The site on this chorismate mutase, from a Gemmatimonadaceae bacterium, posed a problem of mixed chemistry. Its helices and loops set positive and negative charges beside small nonpolar side chains and exposed backbone, so a binder had to cover greasy patches without stranding polar groups. The binder was a nanobody, and each chain is numbered sequentially here. Every structure and binding outcome described was computed, not measured.

Target sequence: MDDIEPLMLSTLMSGDQAAPSGNSVAVAVRLATTCREDSAKAIADAVTELVRTLHARNDIGPSAVRIAVFTATHDLRTAKPAGAAREAGWTSAQFLCLAEMPTDSDLPRCLRALLIVDRARGADTLRSVYLNGTQSLRPDLNFD

Starting nanobody: EVQLVESGGGLVQAGGSLRLSCVASGIGANLDFMAWYRQPPGNERDWVATIVDDKLFYADSVKGRFTVSRDNAKNTLYLQMNSLEPEDTATYYCWDLNNRIWGQGTLVTVSS

This is the structural model for those sequences.
């Protein structure tokens, strides 16, 4: 992934999504947050906040999200995060929900996502979203 | 509890215009994160537009023809639909993403 240019990623996606524009590229963006508890409502609320924040910070619409891979730590088991993202308009996206590989230093009740997003060529860099204590996962990033 | 009520649907000829309204009421109602969806007869709901704070996003099929606006004093979200086509025939719903509440829908029929 680190050596793959954004244009190469858009070429790997299905033809119809990439072909009509010719001016879009596929880029990756990361999201992370924590949930207050393991309940369907809390998981949906956390995902809704991630979706809202992504679109509030970036000039991309819901239909630009092509792939969304969610992970949840083992202490989040009551619901899958993809449902709330789908309800928020990510109806063009393909979803996969996975368990986060556990480590001794994990943040509790942590949701992450890796998105592949169609972006206009030459548009500003997408801003990642790290909320509710997850900034510690990327100490190399500035979240101001 | 938040409630959403859509209105403004009706029968219109192709090329015509309609403005839909979605009135939000109840404690916690606001218009900061809202969407319009539509459900054509016999089909699934399709995303139409989203408002997030000051940003507006539109489905490709409606860009340039539909405009979302809001009046926070009236707690009302609007969808202005111009240059209507028969393919725009659907029941239109507003959706409050924060509260996860749908309105009841309003039917728009575009005759050819």
């Amino acid at each position: 992934m680190d050596d793959i240019e954004p244009l190469m990623l858009s070429t790997l996606m299905s033809g119809d999504q990439a072909a009509p524009s010719g001016n879009s590229v596929a880029v990756a963006v990361r999201l992370a947050t924590t949930c207050r508890e393991d309940s369907a409502k809390a998981i949906a609320d956390a995902v809704t906040e991630l979706v809202r924040t992504l679109h509030a910070r970036n000039d991309i619409g819901p239909s630009a999200v092509r792939i969304a891979v969610f992970t949840a730590t083992h202490d989040l088991r009551t619901a899958k995060p993809a449902g709330a993202a789908r309800e928020a308009g990510w109806t063009s996206a393909q979803f996969l929900c996975l368990a986060e590989m556990p480590t001794d230093s994990d943040l509790p009740r942590c949701l992450r996502a890796l998105l592949i997003v169609d972006r206009a060529r030459g548009a500003d860099t997408l801003r990642s979203v790290y909320l509710n204590g997850t900034q510690s996962l990327r100490p190399d990033l500035n979240f101001d | 509890e938040v409630q959403l009520v859509e209105s403004g649907g009706g029968l219109v000829q192709a090329g015509g215009s309609l403005r839909l309204s979605c009135v939000a009421s109840g404690i916690g109602a606001n218009l900061d994160f809202m969407a319009w969806y539509r459900q054509p007869p016999g089909n699934e709901r399709d995303w139409v537009a989203t408002i997030v704070d000051d940003k507006l996003f539109y489905a490709d099929s409606v860009k340039g023809r539909f405009t979302v606006s809001r009046d926070n004093a009236k707690n009302t979200l609007y969808l202005q639909m111009n240059s209507l086509e028969p393919e725009d025939t659907a029941t239109y719903y507003c959706w409050d993403l924060n509260n996860r509440i749908w309105g009841q829908g309003t039917l728009v029929t575009v005759s050819s």

In the starting model, the nanobody's Phe33, Val52 and Phe57 lay along a target helix and the following loop. Its Asp53, Lys55 and Arg100 formed salt bridges with the target's Arg52, Asp59 and Glu87, respectively. This design was the first lead, and all mutations were in the nanobody.

## Candidate 1

Asp54Glu left predicted affinity essentially unchanged. Neither acid at this CDR2 position touched the target steadily, so the extra methylene had little to act on. Elsewhere, the binder's Arg100 came near the target's like-charged Lys41. The mutation was not kept.

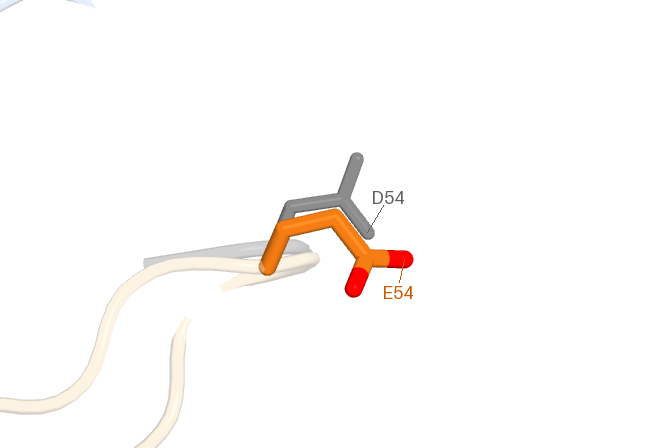
Asp54Glu, with the old side chain gray and the new one orange; target residues, blue in these close-ups, are too distant to appear. Only one of the repeated predictions is pictured each time, with dashes for its possible hydrogen bonds; some don't hold up in repeat predictions, and the text doesn't count them.

## Candidate 2

With Gly28Asn + Phe33Tyr, both in CDR1, predicted affinity fell sharply, and no reliable complex emerged. Gly28 had made no lasting contact, whereas Phe33 had rested on the target's Thr48, Val51 and Arg52. A hydroxyl might have fitted poorly there, but the loss of glycine's flexibility could also have mattered.

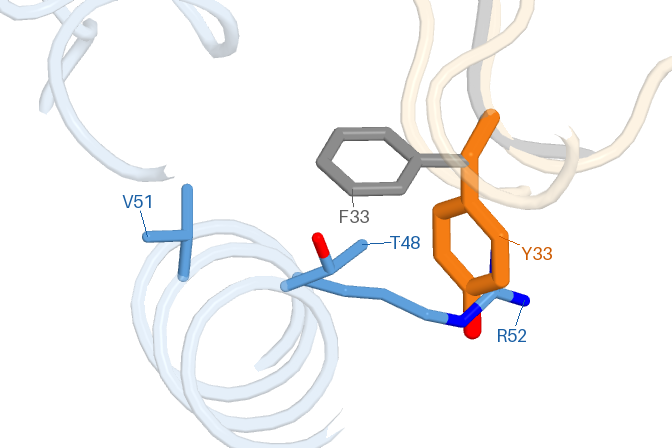
Phe33Tyr, overlaid on the lead's pose, with target Thr48, Val51 and Arg52.

## Candidate 3

Asn30Ser + Phe33Tyr was expected to hurt badly, leaving the binding mode uncertain. Asn30, also in CDR1, had no regular target partner. Suspicion therefore fell on the tyrosine shared with the previous candidate, though neither pair isolated it.

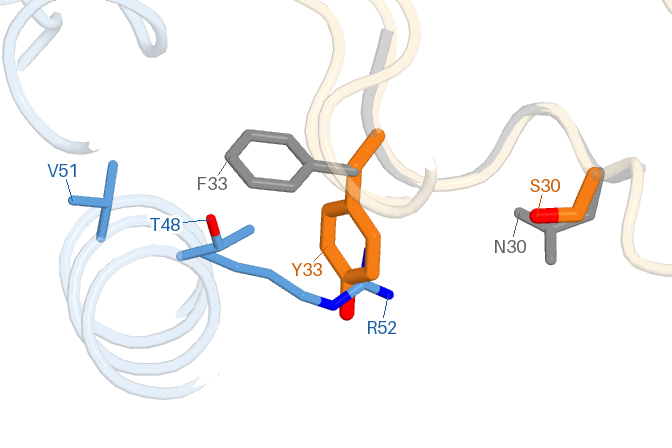
Asn30Ser + Phe33Tyr, overlaid on the lead's pose, with target Thr48, Val51 and Arg52.

## Candidate 4

Predicted affinity dropped steeply with Lys55Ser + Arg100Leu, and the nanobody could not be placed reliably. In CDR2, Lys55 had paired with the target's Asp59 and hydrogen-bonded to the Ala56 backbone. In CDR3, Arg100 had paired with Glu87 and leaned on Ala44. Neutral replacements could not form these salt bridges, although the cost of each loss was not separable.

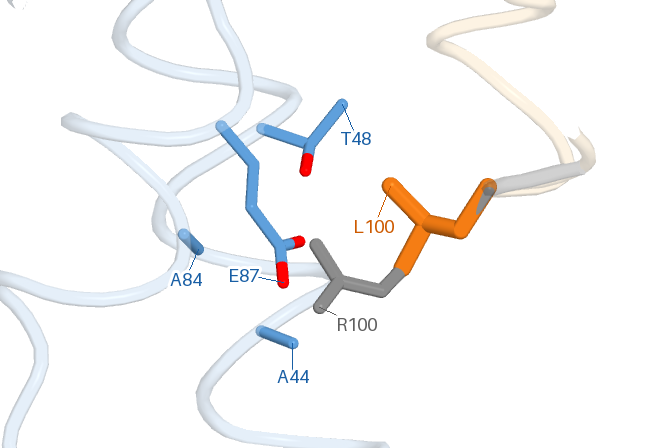
Arg100Leu, overlaid on the lead's pose, with target Ala44, Thr48, Ala84 and Glu87.

## Candidate 5

Lys55Arg + Asn98Asp was expected neither to help nor to hurt. Arg55 kept the bond to the target's Ala56 backbone and packed against that residue, but lost the Asp59 salt bridge. In CDR3, Asn98 had only grazed Thr48 and Arg52, while Asp98 paired with Arg52. The binder's Arg100 again approached Lys41. Gains and losses may have cancelled, and the starting design remained the lead.

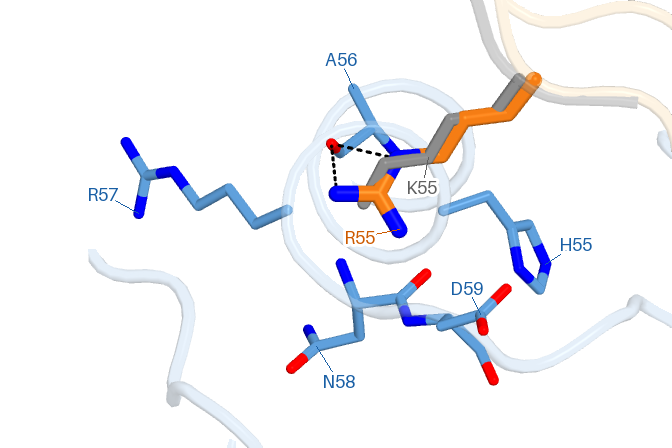
Lys55Arg with target His55, Ala56 and Asp59.

## Candidate 6

Predicted affinity rose with Phe57Tyr + Asn98Arg. In CDR2, Phe57 had covered the target's His55 and the stretch from Asp59 to Pro62. Tyr57 preserved most of that packing and added hydrogen bonds to the backbone of His55, Asn58 and Ile60, as suits a hydroxyl reaching the end of a helix.

Arg98 sat near the target's Arg52, an apparently unfavorable meeting of like charges. Tyrosine was thus the likelier source of the gain, but the two were not tested apart. Both were carried into the new lead.

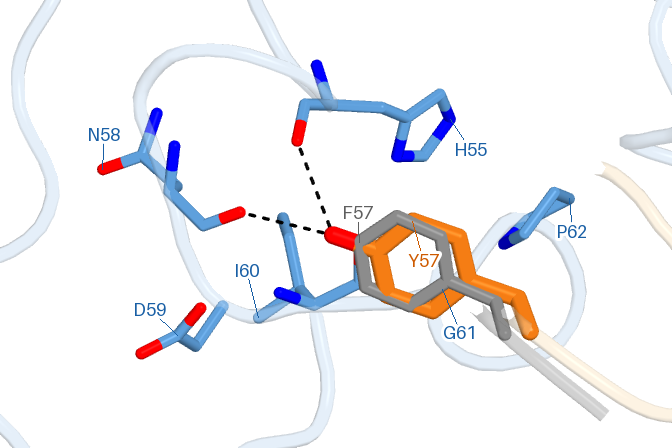
Phe57Tyr with target His55, Asn58, Ile60 and Pro62.

## Candidate 7

Phe33Tyr alone caused a large fall in predicted affinity and gave no dependable pose. Phenylalanine had fitted against the target's Thr48, Val51 and Arg52. In this lead, an added hydroxyl was enough to upset the model, perhaps through crowding or burial without a partner.

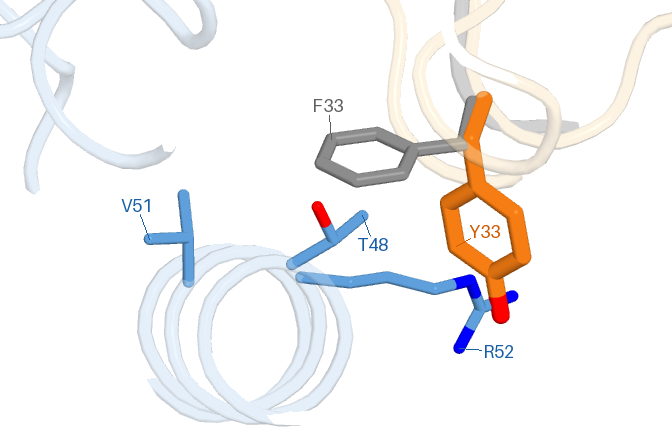
Phe33Tyr, overlaid on the lead's pose, with target Thr48, Val51 and Arg52.

## Candidate 8

Val52Ile + Tyr57Phe was expected to hurt severely, and the modelled complex became unreliable. Val52, in CDR2, had nestled against the target's His55 and Ala56. The pair added bulk there while removing the hydroxyl with which Tyr57 could bond to the target backbone; either might have contributed.

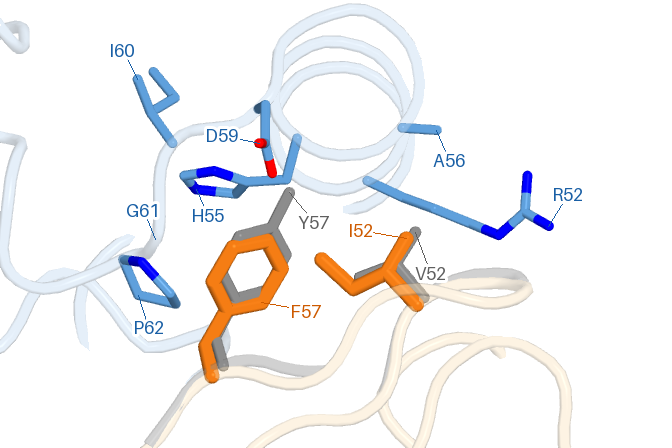
Val52Ile + Tyr57Phe with target His55, Ala56, Ile60 and Pro62.

## Candidate 9

For Phe33Tyr + Tyr57Phe, predicted affinity fell far below that of the current lead, with no trustworthy pose. The pair put a hydroxyl on the ring facing the target's Thr48 and Val51 and took one from the ring facing the loop. Since Phe33Tyr alone had been as damaging, this revealed little about position 57.

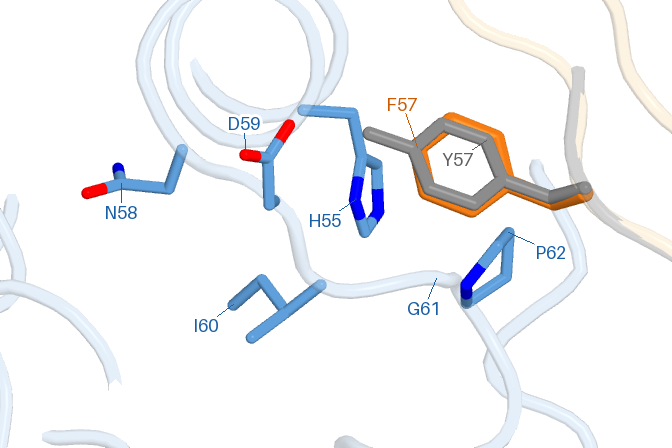
Tyr57Phe, overlaid on the lead's pose, with target His55, Asn58, Ile60 and Pro62.

## Candidate 10

Phe33Tyr + Val52Ile brought a steep fall in predicted affinity and no settled binding mode. Both mutations enlarged side chains that had lain against the same target helix, between Thr48 and Ala56. Isoleucine did not rescue the tyrosine, but its own effect stayed hidden.

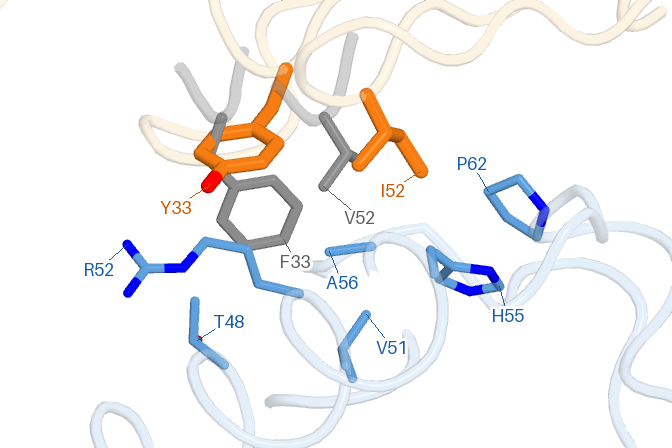
Phe33Tyr + Val52Ile with target Thr48, Val51, Arg52, His55 and Ala56.

## Candidate 11

On its own, Val52Ile was expected to hurt greatly, and no convincing complex formed. Isoleucine shares valine's nonpolar, branched character but carries another carbon. The fit against the target's His55 and Ala56 apparently left no room for it.

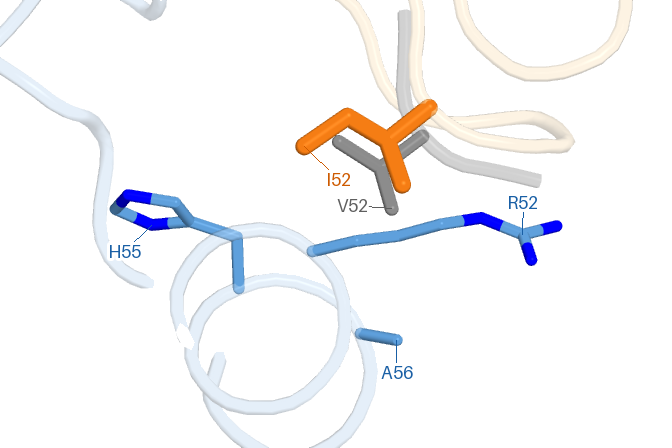
Val52Ile with target Arg52, His55 and Ala56.

## Candidate 12

Leu97Gly raised predicted affinity substantially. This CDR3 leucine had rested on the target's Ala88, whereas glycine merely brushed Thr48. The gains appeared elsewhere: the binder's Asp32 formed a salt bridge with Arg52, and its framework Trp47 packed against Ser63. Its Trp95 exchanged a hydrogen bond to the Glu87 backbone for one to the side chain.

Removing leucine's bulk, or freeing the loop's backbone, may have let the nanobody seat itself better. This candidate became the current lead.

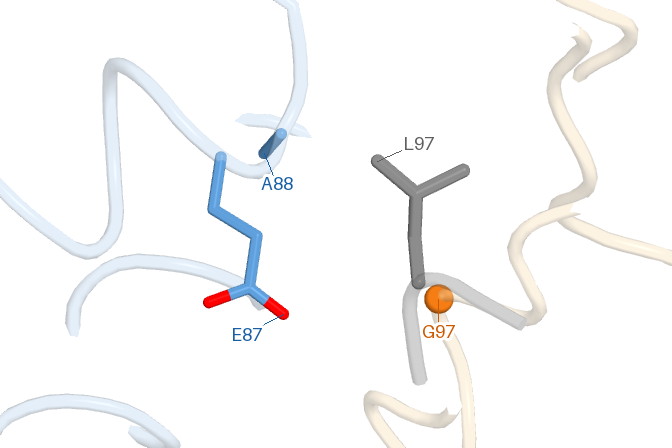
Leu97Gly with target Glu87 and Ala88.

## Candidate 13

This time, Phe33Tyr + Tyr57Phe left predicted affinity about level. Phe33 had touched the target's Thr48 and Arg52, and Tyr33 touched only Arg52. Phe57 retained the loop packing without the backbone hydrogen bonds.

The same pair had been very damaging before Leu97Gly, so the glycine seemed to make the interface more forgiving, perhaps by easing the fit around position 33. The hydroxyl at 57 also appeared dispensable in this setting. The pair was not adopted.

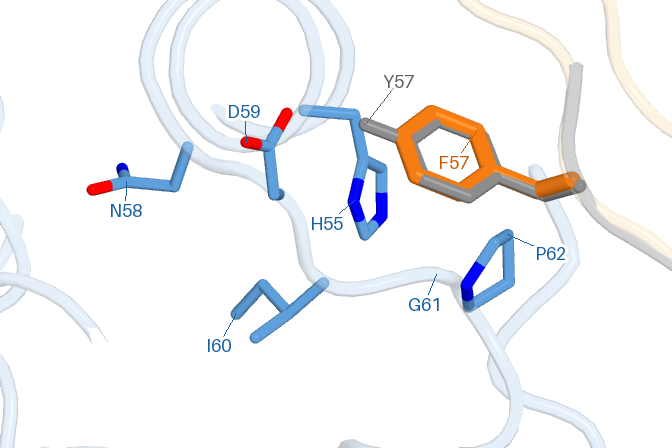
Tyr57Phe with target His55, Asp59, Ile60 and Pro62.

## Candidate 14

Predicted affinity plunged with Tyr57Gly, and the pose became uncertain. Glycine gave up both the backbone hydrogen bonds and the ring that had covered the target's His55, Ile60, Gly61 and Pro62. Because phenylalanine had been tolerated, the ring was probably the greater loss.

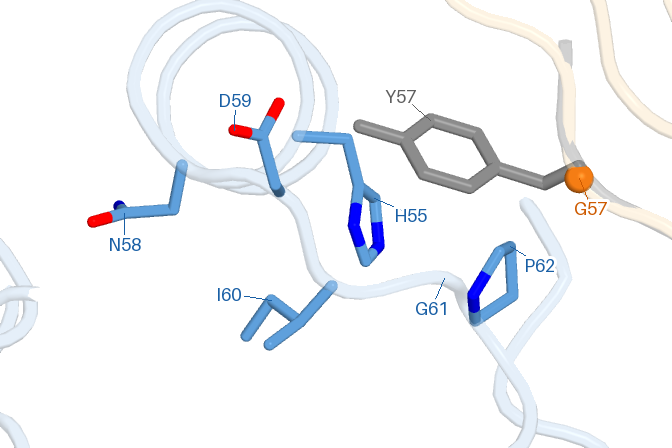
Tyr57Gly, overlaid on the lead's pose, with target His55, Asn58, Ile60 and Pro62.

## Candidate 15

Trp95Arg was expected to hurt heavily and yielded no credible complex. In CDR3, Trp95 had hydrogen-bonded to the target's Glu87 while packing on it and Ala88. Arginine offered a complementary charge, but presumably could not replace the broad, rigid indole.

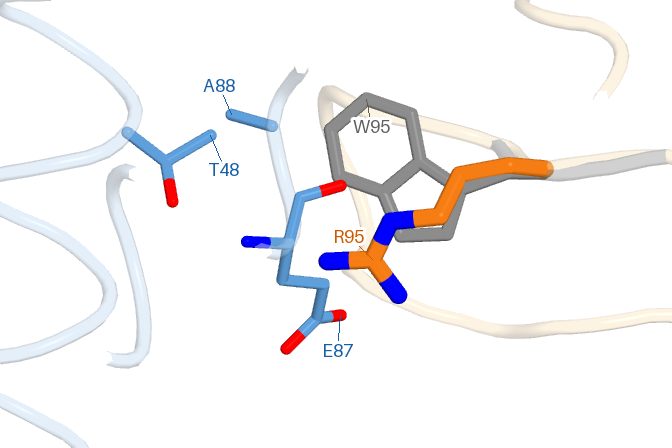
Trp95Arg, overlaid on the lead's pose, with target Thr48, Glu87 and Ala88.

## Candidate 16

A large fall in predicted affinity followed Lys55Trp + Tyr57Thr, with no reliable placement. Lys55 had packed on the target's Ala56 and paired with Asp59, a pairing impossible for tryptophan. Threonine kept a hydroxyl at 57 but lacked tyrosine's reach and ring. Either change could have been responsible.

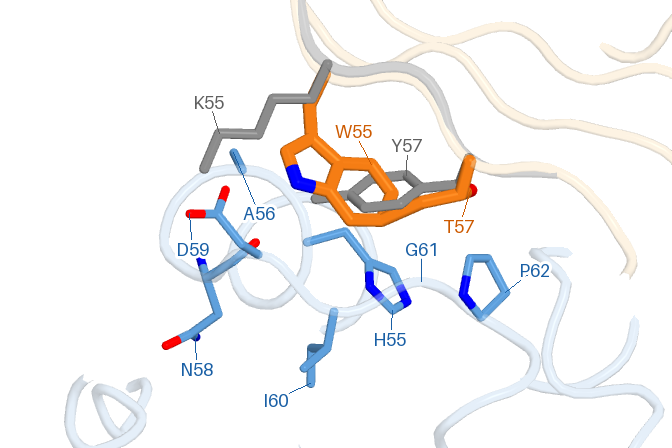
Lys55Trp + Tyr57Thr, overlaid on the lead's pose, with target Ala56, Asp59, Ile60 and Pro62.

## Candidate 17

Val52Ser lowered predicted affinity drastically and left the complex ill-defined. Valine had fitted against the target's Arg52, His55 and Ala56, a patch that small, polar serine would probably cover poorly. Together with the earlier isoleucine result, this suggested a narrow preference for valine's size and nonpolar character.

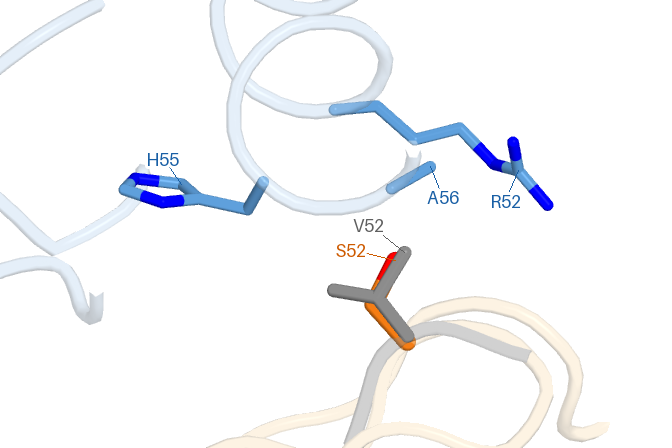
Val52Ser, overlaid on the lead's pose, with target Arg52, His55 and Ala56.

## What the target wanted

The best design was candidate 12, carrying Phe57Tyr + Leu97Gly + Asn98Arg. Its predicted affinity was far above that of the start, and its interface was modelled with confidence.

Final nanobody: EVQLVESGGGLVQAGGSLRLSCVASGIGANLDFMAWYRQPPGNERDWVATIVDDKLYYADSVKGRFTVSRDNAKNTLYLQMNSLEPEDTATYYCWDGRNRIWGQGTLVTVSS

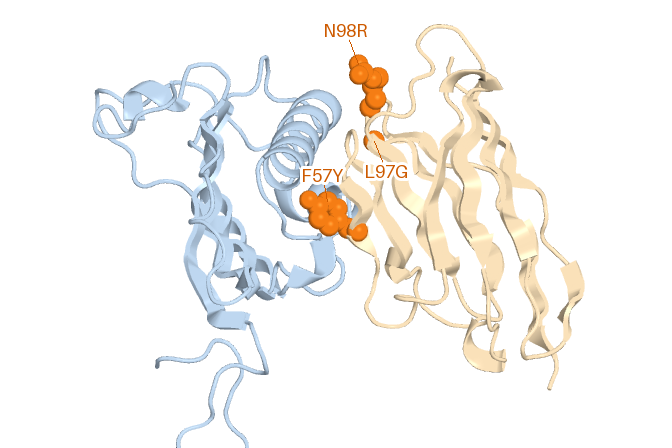
The final complex, with the target pale blue, the binder pale orange and the mutated side chains as orange spheres.

The predictions favored an aromatic ring at binder position 57 over the target's His55 and loop, valine at 52 against His55 and Ala56, and tryptophan at 95 on Glu87 and Ala88. Glycine was preferred to leucine at 97. Phenylalanine was the safer choice at 33, where tyrosine was tolerated only with Gly97 present. The framework's Tyr37 and Trp47 also contacted the target but were never varied.

Around this core, the final model paired the binder's Asp32 and Asp53 with the target's Arg52, Lys55 with Asp59, and Arg100 now with Asp45, despite nearby Lys41. These charge pairs were not tested singly, and Arg98 had no demonstrated benefit. The predictions argued against removing the rings at 57 or 95, making 52 larger or polar, and neutralizing 55 and 100 together.